The target is a 2Fe-2S ferredoxin-type domain-containing protein from Nitrospinota. Its binding site combines a greasy helical patch, a loop carrying cysteines and arginines, and a helix rich in glutamine and lysine.

Target sequence: MLELQFTKQNRTIKAEPGETIREAAIRSKLSIYPHIFKILNCRGRGLCQSCTIKIVSGNAEPKNEIENQQLAKKLKKNPELRLACQVKVSDNMTIETHV

The binder is a 70-residue miniprotein that meets this site with its second and third helices.

Starting sequence: PEDLSEEEQFAEILRMLRDAANQLPRSSRKYLFLLEILRERPEEIYEYLRREGARRTMREIRQYIDNVLQ

Folding the sequences together gives this model.
Amino acid sequence: MLELQFTKQNRTIKAEPGETIREAAIRSKLSIYPHIFKILNCRGRGLCQSCTIKIVSGNAEPKNEIENQQLAKKLKKNPELRLACQVKVSDNMTIETHV
Amino acid sequence: PEDLSEEEQFAEILRMLRDAANQLPRSSRKYLFLLEILRERPEEIYEYLRREGARRTMREIRQYIDNVLQ
């Protein structure tokens, strides 16, 4: 069983290999969306950047094309940013939301 | 913005979102997604506006639109 530690929420949740960080968070009733983005998010479709996170520690697969395209401008200054709806869990990770 | 009524502030927010959608191709997934939000969640947006105020809400809407349109 994999675990995800969310630093700003001070919670650790269980995750199954292959599900996305967003899916694991929703299942454990942990909100990753700041402010109005809880209302405006695209429900994991990779269209809106509302699920942007930083992986503080742990191994993740390389960014996919959606992440590279949607985060292109922000990655110039913050190359460690990911989209929670696109990152499939394959290792224990420590995650910062509200970035 | 603060001098506008809540109804006028709400209408401006919906206009900002609709104008953003209109900058996208009408067949695009982003266009359809924004229309979905405008159809399904206007009441939630209004409640957020009432709770958080126009200044914060409009700033967050502009940031959201910049993210979607980049």

All structures and effects on binding described here are computed predictions, with no laboratory measurement behind them.

What happens when the starting binder takes N67S and Q70T at its C-terminal end?

Result: Computed binding goes down sharply. Binder N67 hydrogen-bonds to target K74 and, through its backbone, to target Q49, whereas serine only rests against Q49. Threonine gives up binder Q70's bond to the backbone of the target's own Q70. The shorter side chains may lack reach, though their effects cannot be separated.

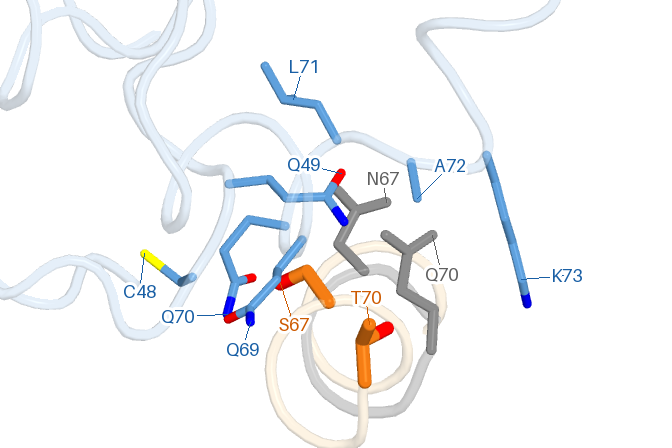
Binder N67S and Q70T near target Q49, Q69 and Q70, with old side chains gray, new ones orange and target residues blue. These views use one predicted model apiece and draw its polar contacts as dashes; some don't hold up in repeat predictions, and the text doesn't count them.

How does R29W, on the binder's second helix, fare?

Result: It underperforms the start in silico by a wide margin. The arginine lies against target L47, but with tryptophan the binder has no reliable placement. A rigid ring may fit poorly where a flexible chain sits.

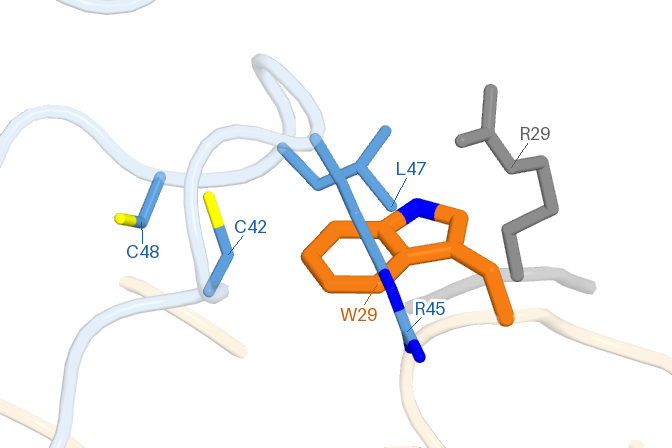
Binder R29W beside target C42, R45, L47 and C48.

What about F33S and I45S on the same helix?

Result: Computed binding falls steeply. Binder F33 covers target N41, C42 and L47, and binder I45 touches target L40. With two serines, no dependable pose emerges, plausibly because so much nonpolar surface is gone.

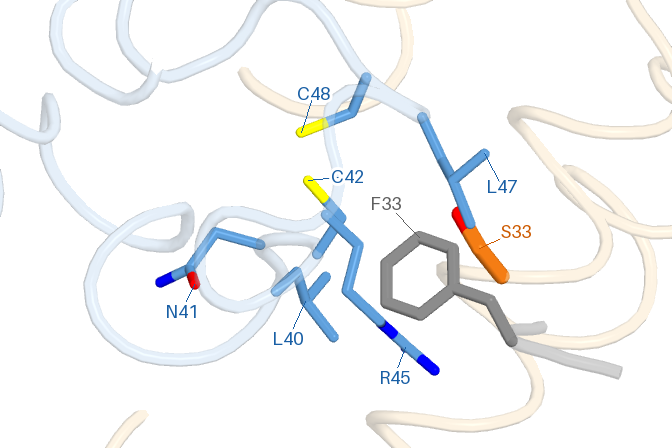
Binder F33S facing target N41, C42 and L47.

Does E60D, on the third helix, make a difference?

Result: The variant underperforms in silico. Glutamate leans on target H35, while the shorter aspartate meets target I36 instead, and binder Y48 loses touch with target I39. Since the charge is unchanged, length probably matters.

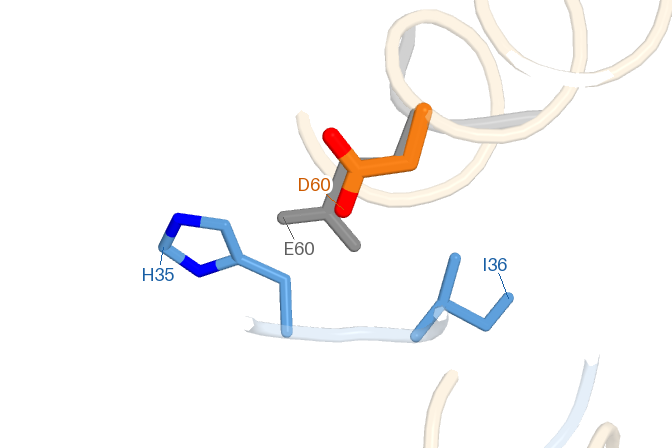
Binder E60D next to target H35 and I36.

What do K30R and I37T do together on the second helix?

Result: Computed binding is about level, so the start remains the running best. Binder position 30 trades contact with target L47 for a hydrogen bond to target Q70, and threonine only grazes target L40, where isoleucine sits snugly. The binder shifts, and its gains and losses may cancel.

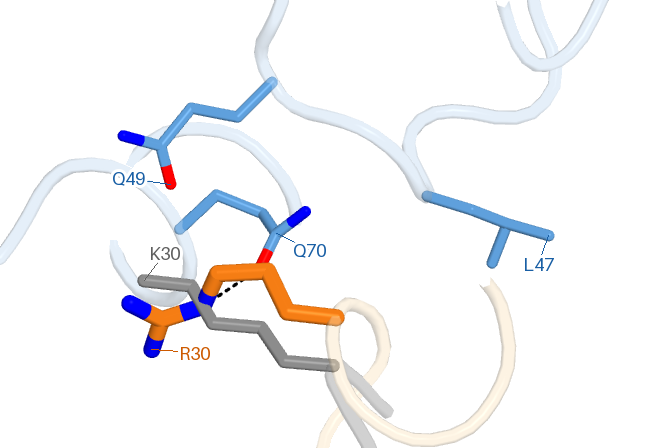
Binder K30R near target L47, Q49 and Q70, with the old binder overlaid on the new pose.

What comes of reversing a second-helix charge with E44K?

Result: This step outperforms the start in silico by a large margin and becomes the running best. Both side chains lie against target I39. Nearby, binder R41 stops packing against I39, gains a hydrogen bond to the backbone of target N41 and approaches the like-charged target R45, while binder E36 loses its salt bridge to target R43. The new bond may help, but these mixed changes do not fully explain the gain.

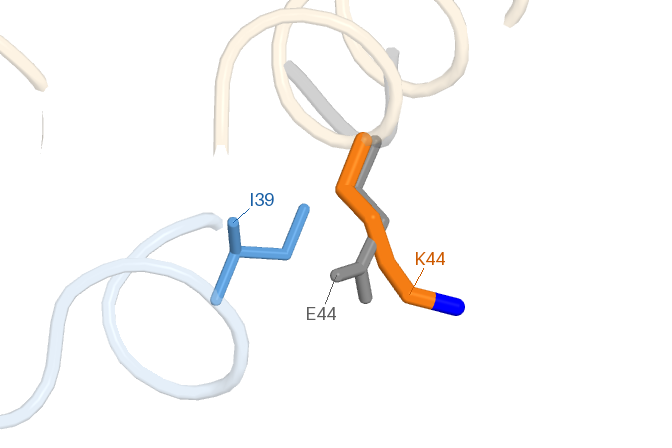
Binder E44K beside target I39.

With K44 in place, how do I37W and R41I on that helix fare?

Result: Computed binding drops far below the running best. Binder position 37 leaves target L40 for I39 and R43, bonding to the I39 backbone. Isoleucine cannot make binder R41's hydrogen bonds to the target backbone at I39 and N41. Binder I45 also loses target L40, so disturbed packing and lost bonds could both contribute.

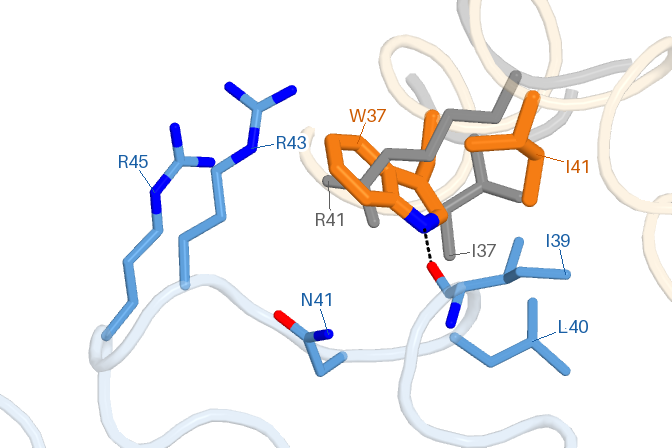
Binder I37W and R41I among target I39, L40, N41 and R43.

What does Q70H do at the binder's tip?

Result: It roughly ties the running best in silico and is not kept. Glutamine bonds to the backbone of target Q69 and Q70, while histidine merely brushes target Q49, Q70 and K73. Those terminal bonds appear dispensable.

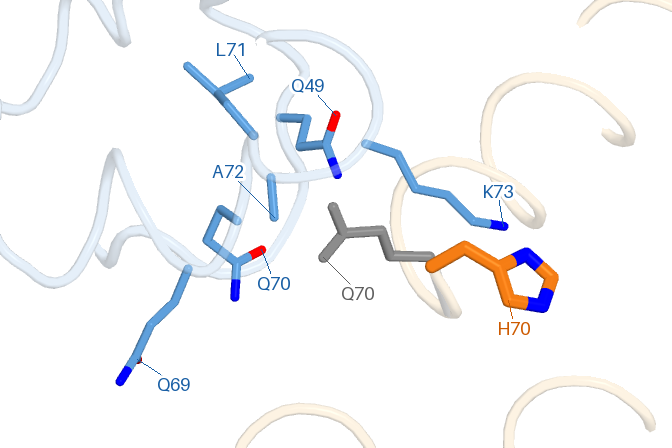
Binder Q70H near target Q49, Q69, Q70 and K73.

How about F33R on the second helix with I61W on the third?

Result: The pair underperforms heavily in silico, and its pose is uncertain. A charge replaces the ring lying on target N41, C42 and L47, and a much bulkier residue replaces the isoleucine against target I36. Either could spoil the fit.

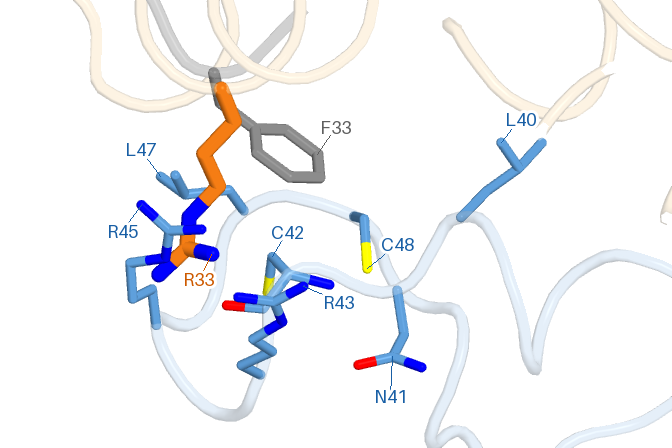
Binder F33R near target N41, C42 and L47, with the variant overlaid on the earlier pose.

What follows from R41E and E60L, again one on each helix?

Result: Computed binding goes down a long way. Binder E41 forms a salt bridge with target R43 but lacks arginine's bonds to the target backbone. Leucine touches target H35 and I36 without glutamate's hydrogen bond to H35, and binder Y48 and I61 lose contacts with the greasy patch. Better charge pairing apparently cannot cover these losses.

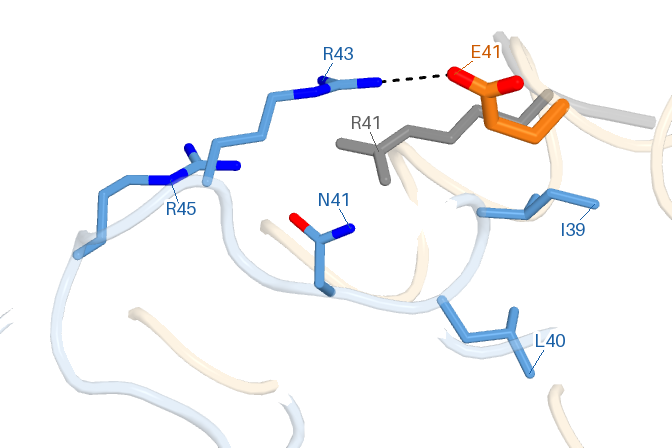
Binder R41E beside target I39, N41, R43 and R45.

What happens with D3H in the N-terminal loop and Y64F on the third helix?

Result: Computed binding goes up, and both replacements join E44K in the running best. Phenylalanine keeps tyrosine's packing on target F37 and L40 while shedding the hydrogen bond to the L40 backbone. Elsewhere, binder K30, F33 and R41 gain contacts with target Q70, C48 and I39, respectively. Binder position 3 has no lasting contact either way, so a plain ring suiting the greasy patch is a reasonable inference, though neither replacement is tested alone.

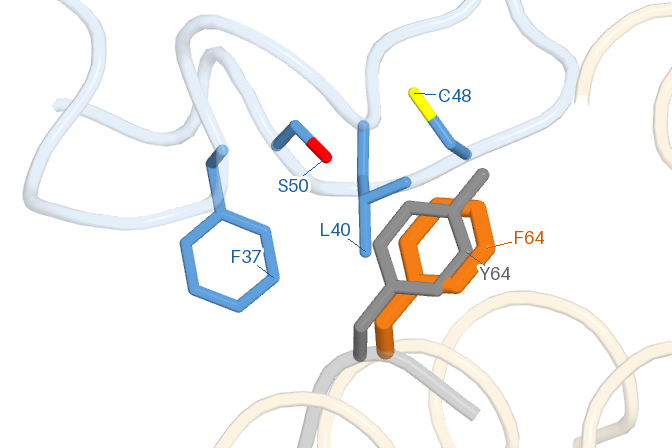
Binder Y64F against target F37 and L40.

Does N67D, near the end of the third helix, change anything?

Result: Computed binding holds about steady, and the running best stands. Aspartate keeps the contacts with target Q49 and turns the hydrogen bond to target K74 into a salt bridge. Either kind of pairing seems to serve.

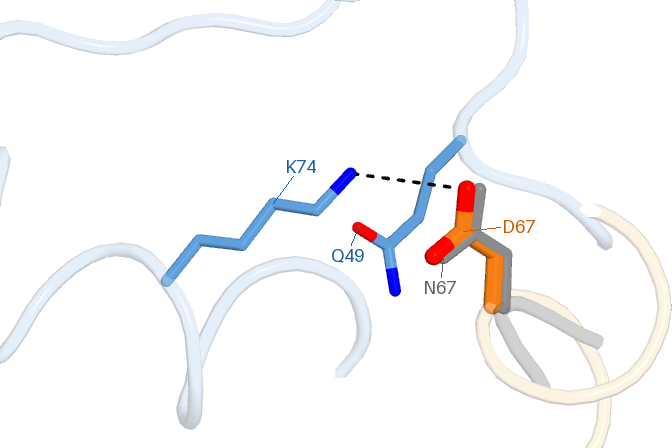
Binder N67D with target Q49 and K74.

What about E36D on the second helix and I61L on the third?

Result: The variant performs much like the running best in silico and is not carried forward. Aspartate loses glutamate's salt bridges to target R43 and R45, and leucine leaves target I36 to skim L40. Neither original contact looks essential.

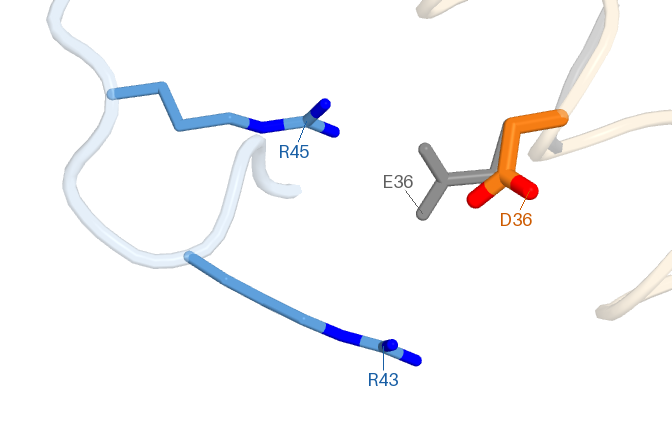
Binder E36D near target R43 and R45.

How does R56I, on the third helix, turn out?

Result: It underperforms severely in silico. The arginine hydrogen-bonds to target H35, and the isoleucine variant cannot be placed with confidence. Isoleucine offers neither the charge nor the reach, but without a pose the cause stays open.

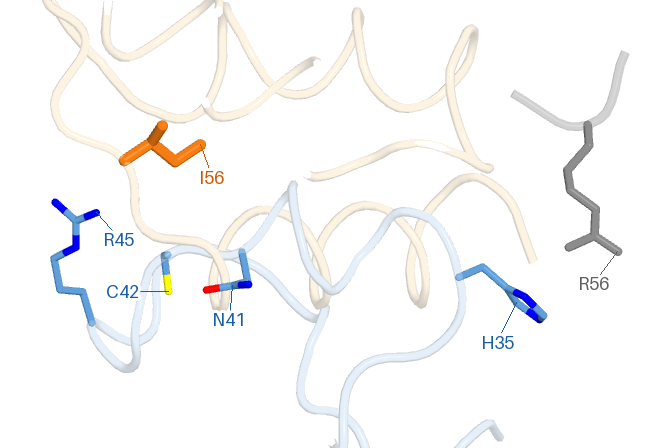
Binder R56I near target H35, with the variant overlaid on the earlier pose.

What if F33S is paired with Y48F on the second helix?

Result: Computed binding goes down. Serine scarcely reaches the target loop where binder F33 covers N41, C42, L47 and C48. Binder F48 still sits on target H35, I36 and I39 but loses tyrosine's bond to the I36 backbone. Either loss could account for the decline.

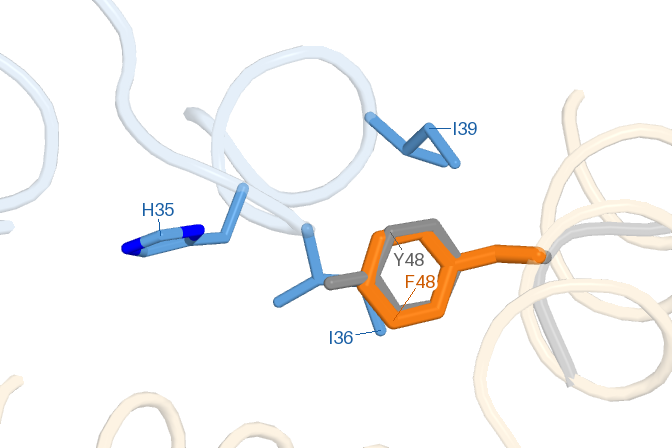
Binder Y48F against target H35, I36 and I39.

What do H3N in the N-terminal loop and I13M on the first helix bring?

Result: Computed binding is essentially unchanged, and neither is kept. Neither position holds a contact with the target, before or after. Binder R56 loses its bond to target H35 at no evident cost, which suggests that this bond alone does not explain the R56I outcome.

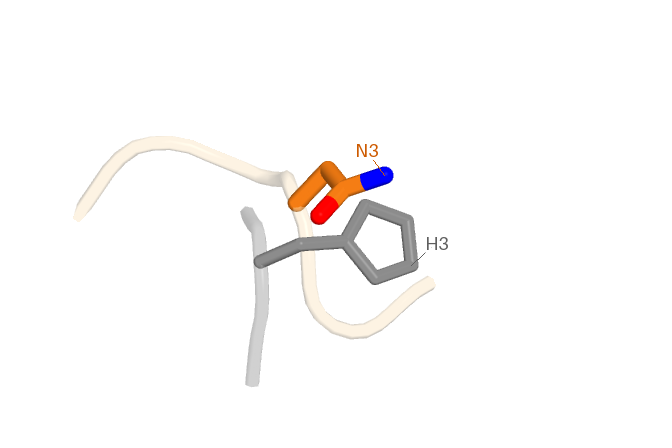
Binder H3N, with no target residue close enough to draw.

The best design overall carries D3H, E44K and Y64F. It far outperforms the start in silico, and its interface is predicted with confidence.

Final sequence: PEHLSEEEQFAEILRMLRDAANQLPRSSRKYLFLLEILRERPEKIYEYLRREGARRTMREIRQFIDNVLQ

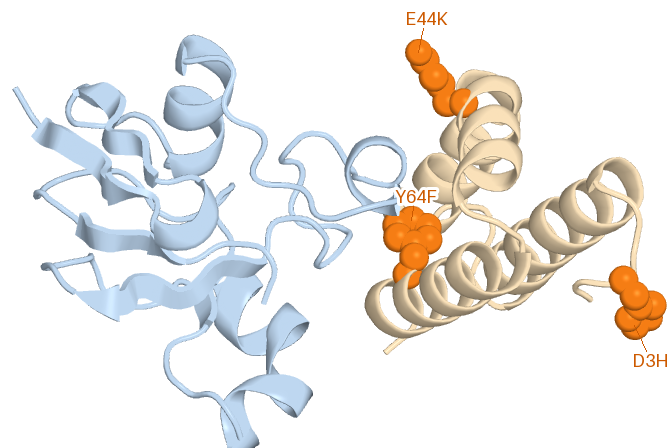
The final complex, with the target pale blue, the binder pale orange and the side chains of D3H, E44K and Y64F as orange spheres.

So what does this target want? The predictions favor nonpolar cover for target I36, F37, I39 and L40, supplied here by binder I37, I45, Y48 and F64, with isoleucine or leucine at 61. Along the target's cysteine loop, they favor an aromatic ring at binder position 33, and arginine over tryptophan at 29.

Among the binder's polar positions, the clearest predicted preferences are lysine over glutamate at 44, arginine over isoleucine at 56 and glutamate over aspartate at 60. The better designs also keep binder R41, which bonds to the target backbone despite nearby positive charges, and asparagine or aspartate at 67 to reach target K74. Binder positions 36 and 70 have some latitude.

The predictions argue against serine or arginine at binder position 33, serine at 45 or 67, tryptophan at 37 or 61, and isoleucine or glutamate at 41, although each of these warnings rests on paired replacements.